# Interface swaps in a nanobody against a PTS EIIA domain

The modelled nanobody covered two helices rich in acidic residues, and the loops and strand between them, on a PTS EIIA type-4 domain-containing protein from candidate division KSB1.

Target sequence: MIGGIVVTHGPIASAAIEAAETILGETKNIHPVTTTNSSLKSVIQELEDIISRNNRDQGLIIMVSLKGGTCWNSAVSVARQHKNVEVVSGVNLPMIISFLTKRDVLPLGELAETIRNNGIRGIDRA

Starting nanobody: QVQLVESGGSLVQPGGSLRLSCAASGRTSSLYAVGWFRQAPGKEREFVAAIRWFSGRTNYADSAKGRFTLSRDNTKNTVYLQMNSLKPDDTAVYYCAASRSGGKVSSEEYYDYWGQGTQVTVSS

Here is the predicted structure of the unmutated complex.
Amino acid sequence: MIGGIVVTHGPIASAAIEAAETILGETKNIHPVTTTNSSLKSVIQELEDIISRNNRDQGLIIMVSLKGGTCWNSAVSVARQHKNVEVVSGVNLPMIISFLTKRDVLPLGELAETIRNNGIRGIDRA
Amino acid sequence: QVQLVESGGSLVQPGGSLRLSCAASGRTSSLYAVGWFRQAPGKEREFVAAIRWFSGRTNYADSAKGRFTLSRDNTKNTVYLQMNSLKPDDTAVYYCAASRSGGKVSSEEYYDYWGQGTQVTVSS
């Protein structure tokens, strides 16, 4: 099972995962990380701990809130040091739902592109 | 790298009340859920209650509903289990547990971090 990490400021990551659980039922292997009051080094260490405790052979996607800053820089830094780690920015609820519903049927690279596209498709104006 | 320490277990009479505490230390910023489990002598460990770390949303086992209340003190990284109307059947070692991922909060396998336990004894 491909793992997920959601990296945001404040409680957004936990809240987004709870919202996904409301829609899809129980989740697994998806981890919230907050950058609030955390150094870049501290966030990197937390990401490394999650990766080391999860099955690296199947891969992992780090979904970050904003491109740039601590969320992005920590995720990119970690992804450079590991095979089978993808990073996607602009995390939103459509992206998380797409990740949770497709991670068992798509390989890692295709999954990362698919959830990126579905996150974008979830944004519109009336 | 989360440590959990339970406290507040004691001997009480039937109908009495206790408040258990679970103090979390270490990397508490990434906790997703904290749960309470209990194990009576000769029985399997069973789910009691769980709370989402940030939102405060709770889940209760049927045996706890209406009698137990789970709450969190954001300033102390501590979760409290208020147990009222205690019965002899509530006698057990109570364990605090925590997870850093989404999952089924009533399942033992979901939790990565466990405390040492605190004894609650309900008898006259």

All structures and binding changes were computed, and none was checked by experiment. Numbering is sequential along each chain and follows no antibody scheme. Each candidate carried swaps in the nanobody and was compared with the reference, the best design so far.

## 1. Ser101→Thr and Gly103→Ala

In the binding loop CDR3, Ser101 lay against target His31, while the Gly103 backbone hydrogen-bonded to target Glu21 and Thr27. The predicted binding outlook was strongly negative. No reliable pose emerged. The added methyl groups may have crowded the loop.

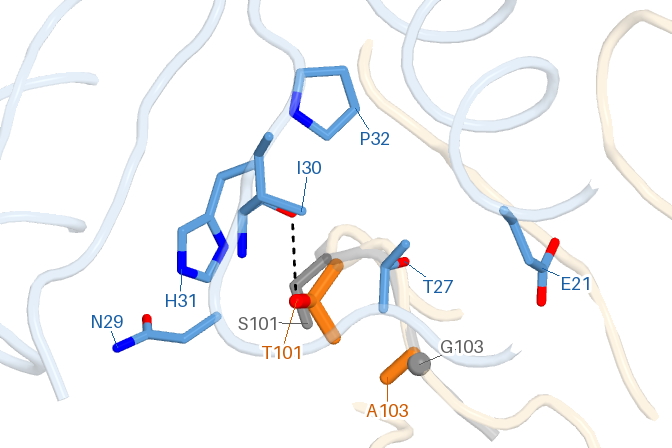
Ser101→Thr and Gly103→Ala near target Glu21, Thr27 and His31, with old side chains gray, new ones orange and target residues blue. Dashes in these pictures mark polar contacts in a single prediction; the text counts only contacts that most of the models share.

## 2. Gly102→Ile and Gly103→Gln

These CDR3 glycines bonded backbone to backbone with target Ile30 and Thr27, respectively. Predicted binding moved sharply downward. The complex could not be modelled confidently; bulky side chains plausibly kept the backbones apart.

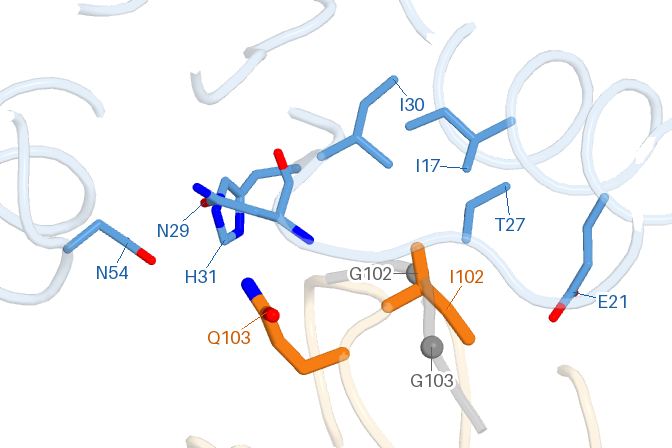
Gly102→Ile and Gly103→Gln near target Glu21, Thr27 and Ile30.

## 3. Arg100→Asp and Gly103→Ser

In CDR3, Arg100 sat near the like charge of target Arg53, and Gly103 bonded to target Glu21 and Thr27. With these swaps, predicted binding got worse. The new contacts were uncertain. Any relief of repulsion was perhaps outweighed by losing glycine or placing aspartate near target Glu46 and Asp49.

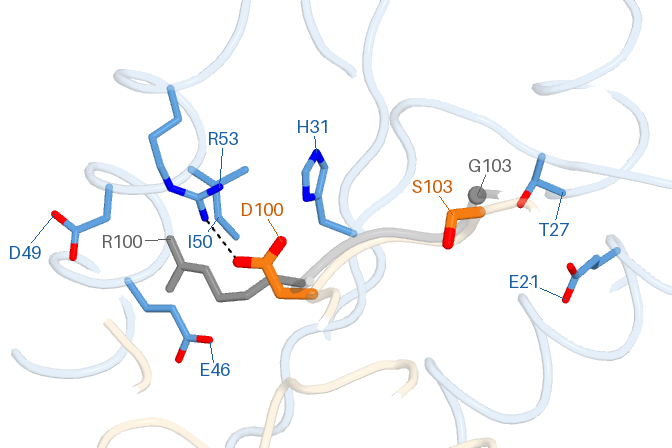
Arg100→Asp and Gly103→Ser near target Glu21, Thr27, Asp49 and Arg53.

## 4. Arg27→Gly and Gly102→Glu

Arg27 in CDR1 rested against target Glu46, and Gly102 paired with the backbone of target Ile30. Modelled binding was far worse than that of the reference. No dependable pose was found. Both swaps made the binder more negative, which probably suited this acidic surface poorly.

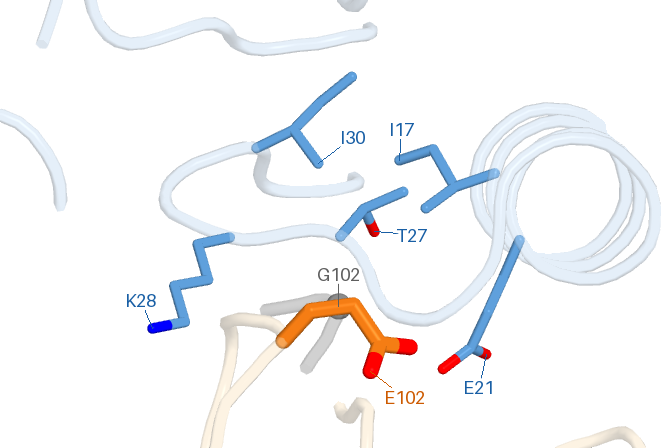
Gly102→Glu near target Glu21, Thr27 and Ile30.

## 5. Ser101→Asp and Gly102→Val

The original CDR3 pair met the target strand at His31 and Ile30. The computed change in binding was a large decrease. The binder's placement was unresolved. Branched valine may have distorted the backbone pairing, although aspartate could also have contributed.

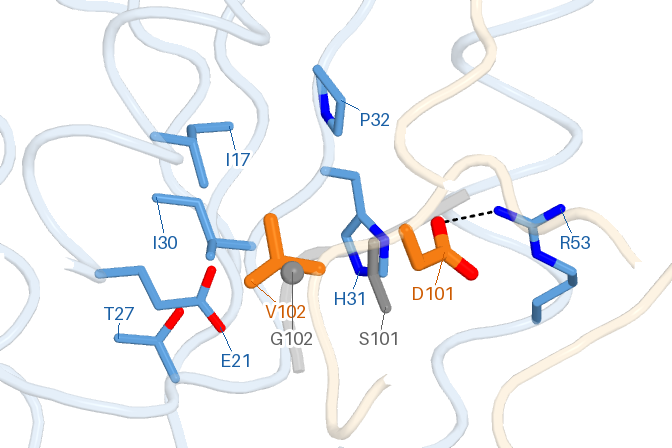
Ser101→Asp and Gly102→Val near target Ile30, His31 and Pro32.

## 6. Ser30→Arg and Tyr32→Pro

In CDR1, Ser30 hydrogen-bonded to target Glu46. Tyr32 contacted target Ser14, Ile17, Glu18 and Pro32 and hydrogen-bonded to Glu21. The predicted outlook for binding was very poor. No convincing complex emerged. Proline lacks tyrosine's broad ring and hydroxyl, and may also have bent the loop.

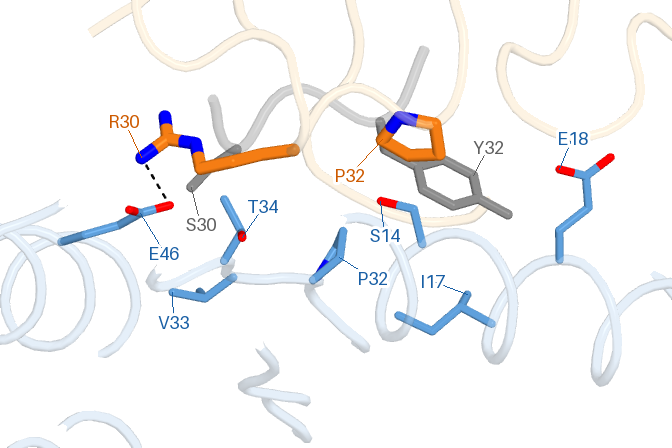
Ser30→Arg and Tyr32→Pro near target Ile17, Pro32 and Glu46.

## 7. Ser30→Val and Gly103→Asp

Ser30 bonded to target Glu46, and Gly103 to target Glu21 and Thr27. The direction of predicted binding was steeply downward. New contacts could not be assigned. Valine has no hydroxyl to donate a bond, and target Glu21 may have repelled the aspartate.

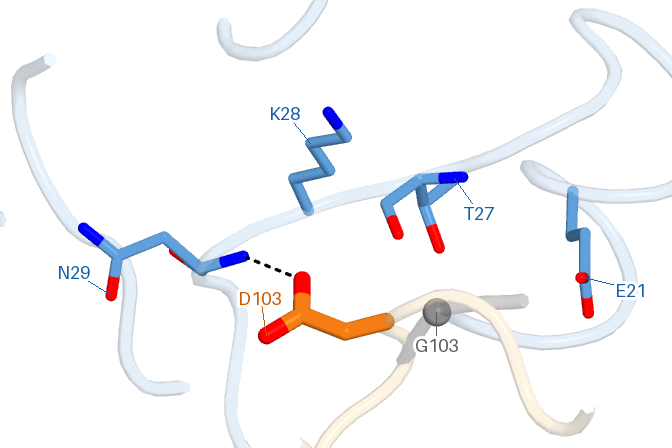
Gly103→Asp near target Glu21 and Thr27.

## 8. Tyr32→Leu and Lys104→Asn

Tyr32 bridged the target's first helix and Pro32, while Lys104 in CDR3 touched target Glu26. For this pair, expected binding got much worse. The pose was uncertain. Leucine could not supply tyrosine's hydrogen bond and asparagine removed a complementary charge, either of which could have mattered.

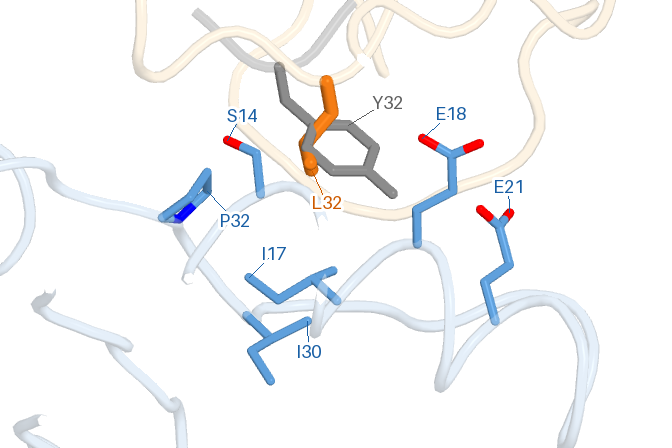
Tyr32→Leu near target Ile17, Glu21 and Pro32.

## 9. Tyr32→Ala and Gly102→Met

Tyr32 covered the patch around target Ile17, and Gly102 bonded to target Ile30. Predicted binding fell far below that of the reference. Modelling gave no trustworthy arrangement. Alanine probably left a gap, while methionine added bulk where space seemed limited.

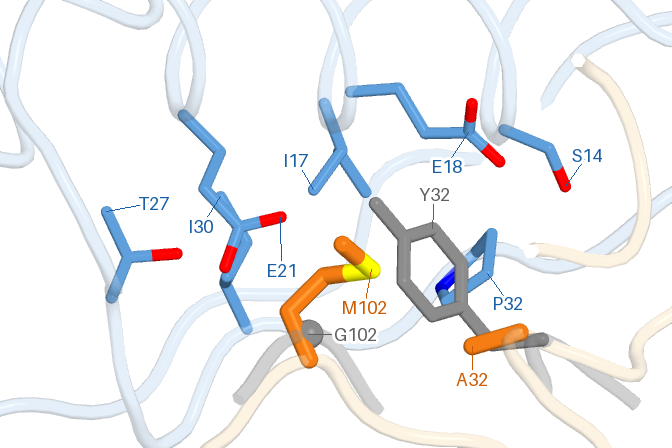
Tyr32→Ala and Gly102→Met near target Ile17, Glu21 and Ile30.

## 10. Arg27→Glu and Ser55→Glu

Arg27 touched target Glu46, and Ser55 in CDR2 hydrogen-bonded to target Glu18. The result was a large decrease in computed binding. Although no pose was secure, repulsion was a likely cause, since both positions had faced glutamates.

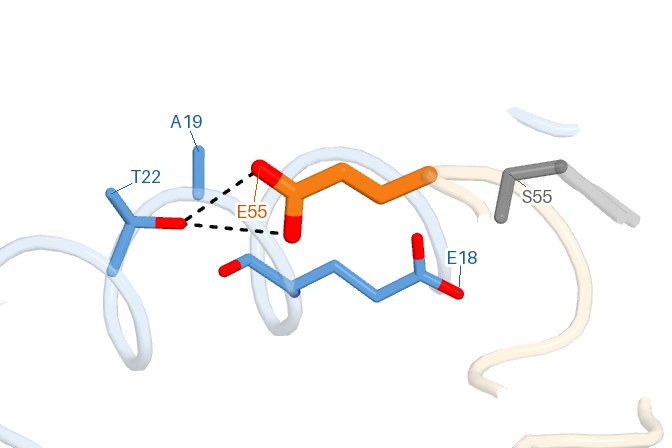
Ser55→Glu near target Glu18, Ala19 and Thr22.

## 11. Ser30→Gly and Tyr32→Gln

These CDR1 residues hydrogen-bonded to target Glu46 and Glu21, respectively. The modelled binding outlook was strongly unfavorable. The interface was unresolved. Glutamine probably could not replace the aromatic packing, and glycine may have loosened the loop.

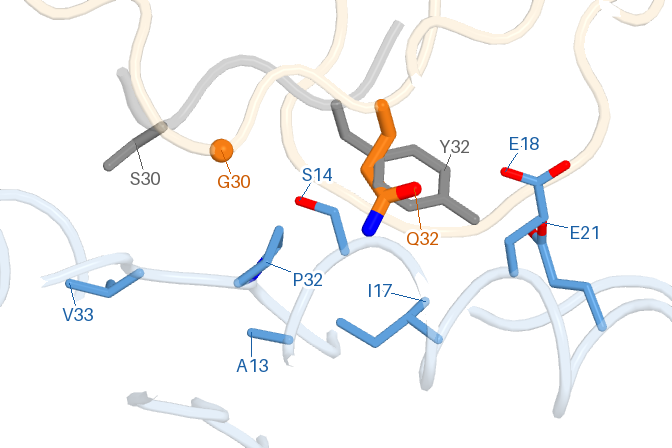
Ser30→Gly and Tyr32→Gln near target Ile17, Glu21 and Pro32.

## 12. Val34→Met and Lys104→Phe

Val34 in CDR1 had no consistent target contact, whereas Lys104 lay against target Glu26. Predicted binding went sharply down, with no reliable pose. Methionine may have disturbed the nanobody's own packing, or the lost positive charge may have mattered.

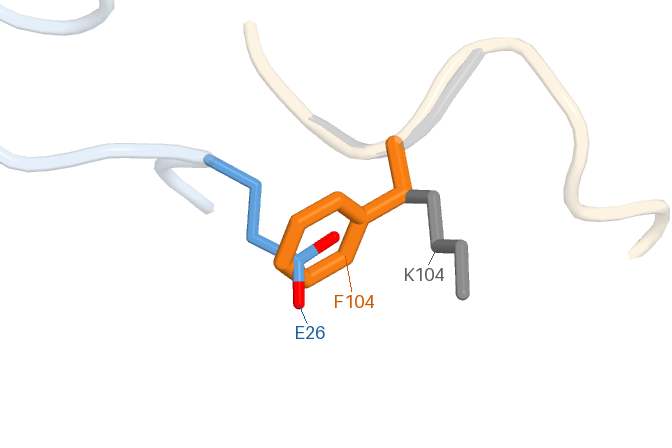
Lys104→Phe, laid onto the reference pose, beside target Glu26.

## 13. Phe54→Thr and Ser101→Arg

Phe54 in CDR2 rested on target Pro11 and Ser14, and Ser101 on target His31. Here, predicted binding got worse. Thr54 only grazed its two partners, while Arg101 still met target His31. Reduced packing was a possible cause, but the arginine's effect could not be separated.

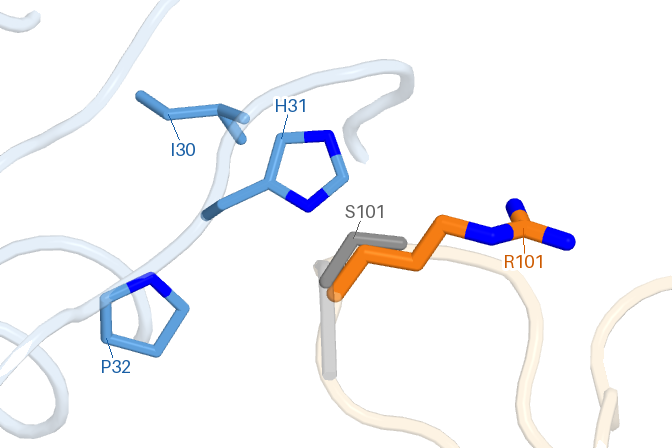
Ser101→Arg near target Ile30, His31 and Pro32.

## 14. Ser29→Asp and Gly103→Ala

Ser29 in CDR1 lightly brushed target Thr34 and Glu46, and Gly103 bonded to target Glu21 and Thr27. Computed binding was much weaker than that of the reference. The new contacts were unclear. Target Glu46 may have repelled aspartate, and the repeated losses involving Gly103 suggested a need for glycine there.

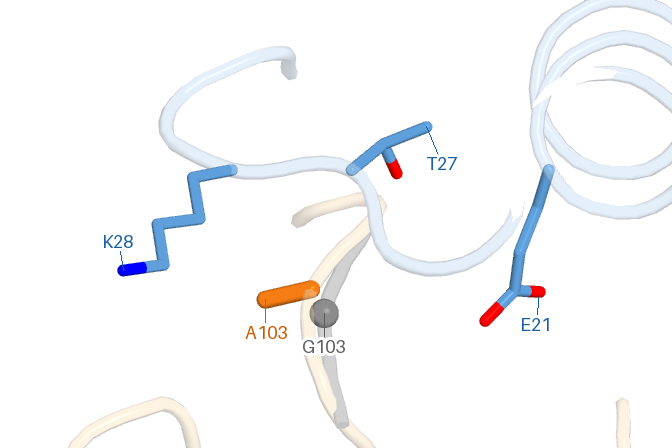
Gly103→Ala near target Glu21, Thr27 and Lys28.

## 15. Ser30→Asn and Gly102→Ser

Ser30 bonded to target Glu46, and Gly102 to the backbone of target Ile30. The predicted change in binding was an increase, and this candidate replaced the starting design as the reference.

Asn30 kept the Glu46 bond, packed against target Pro32 and Val33, and bonded to the backbone of target Thr34. Ser102 hydrogen-bonded to target Thr27 and the backbones of Thr27 and Lys28, while its own backbone paired with target Asn29 and Ile30. Binder Gly103 lost its bond to target Glu21. The wider polar network probably outweighed that loss, though neither swap was tested alone.

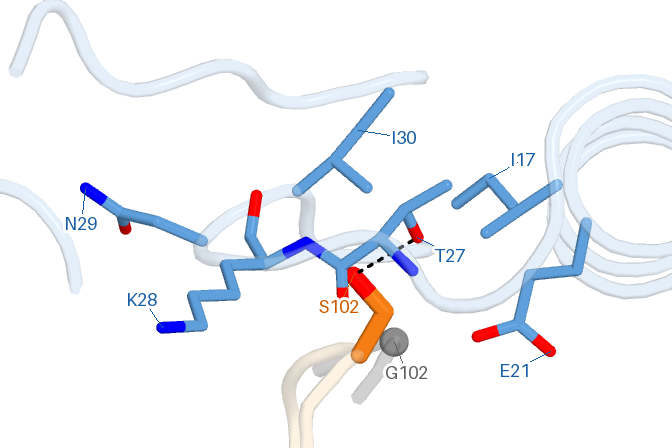
Gly102→Ser near target Thr27, Lys28, Asn29 and Ile30.

## 16. Tyr32→Arg and Lys104→Tyr

In the new reference, Tyr32 contacted target Ile17, Glu18 and Pro32 and bonded to Glu21, while Lys104 touched target Glu26. The predicted binding outlook was strongly negative. No credible pose emerged. Despite the nearby acids, arginine may have been a poor substitute for the ring, and losing lysine could have added to the cost.

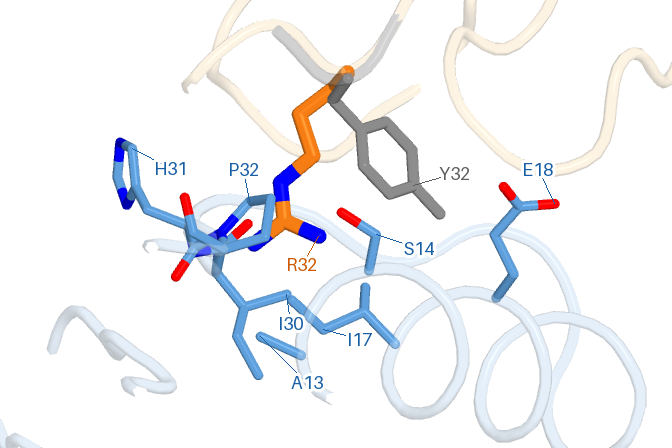
Tyr32→Arg, laid onto the reference pose, near target Ile17, Glu18 and Pro32.

## 17. Phe54→Pro and Ser102→Asp

Phe54 covered target Pro11, Ser14 and Ala15, and Ser102 bonded along target Thr27 to Ile30. Computed binding turned steeply downward, leaving the pose in doubt. Aspartate cannot donate hydrogen bonds as serine's hydroxyl does, and proline may have reshaped CDR2.

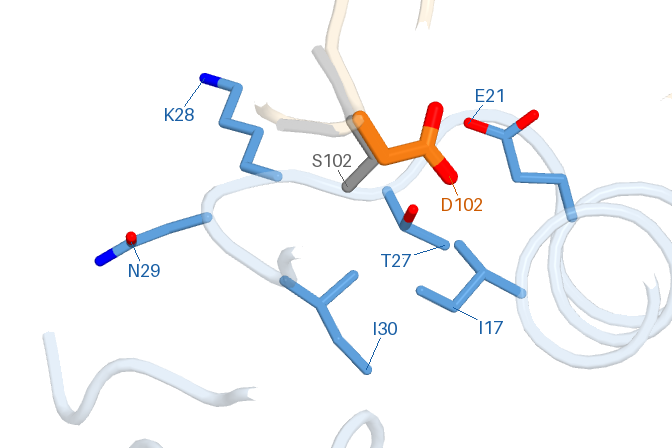
Ser102→Asp, laid onto the reference pose, near target Glu21, Thr27 and Lys28.

## 18. Ser29→Arg and Phe54→Val

Ser29 only grazed target Thr34, while Phe54 lay on target Pro11, Ser14 and Ala15. With these swaps, predicted binding got better, and both were kept.

Arg29 packed against target Thr34 and hydrogen-bonded to target Ser38. Val54 retained only the Ser14 contact, and binder Asn30 lost its bond to target Glu46. Arginine's longer reach may have compensated, but its contribution was not isolated.

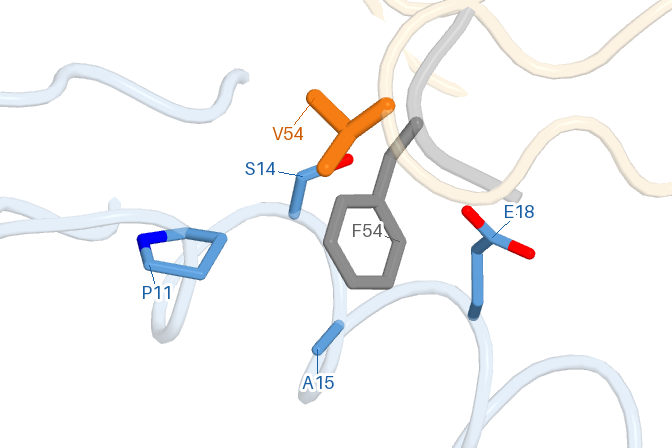
Phe54→Val near target Pro11, Ser14 and Ala15.

## Final design and target preferences

Candidate 18 was the best overall, carrying Ser29→Arg, Ser30→Asn, Phe54→Val and Gly102→Ser. Its predicted binding was far better than that of the starting design, and its interface was modelled with moderate confidence.

Final sequence: QVQLVESGGSLVQPGGSLRLSCAASGRTRNLYAVGWFRQAPGKEREFVAAIRWVSGRTNYADSAKGRFTLSRDNTKNTVYLQMNSLKPDDTAVYYCAASRSSGKVSSEEYYDYWGQGTQVTVSS

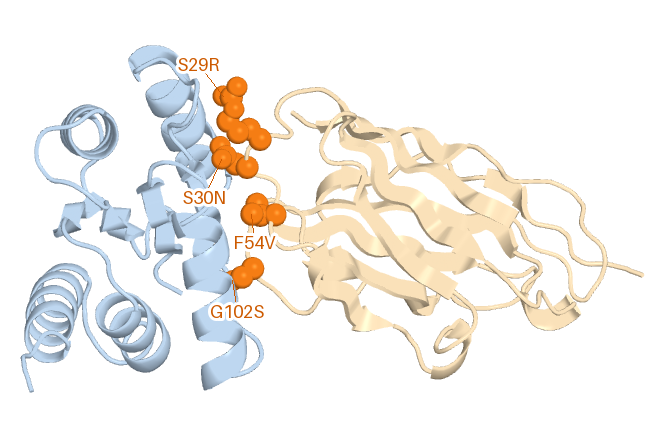
The final complex, with the target pale blue, the binder pale orange and the changed side chains as orange spheres.

Because swaps came in pairs, preferences at single positions remain inferences. The predictions favored a compact CDR3 against target Thr27 to His31, with serine at binder positions 101 and 102 and glycine at 103. In CDR1, they favored aromatic Tyr32 over target Ile17 and Pro32, with Arg29 and Asn30 hydrogen-bonding around target Thr34 and Ser38. Position 54 accommodated a smaller hydrophobic side chain.

Positive and polar binder residues met the target's acids: Arg52, Ser55 and Arg57 engaged the Glu18 and Glu21 patch, Arg100 formed salt bridges with Glu46 and Asp49, and Lys104 touched Glu26. The predictions disfavored candidates that added acidic side chains, replaced Tyr32, Gly103 or Lys104, or put bulk at position 102.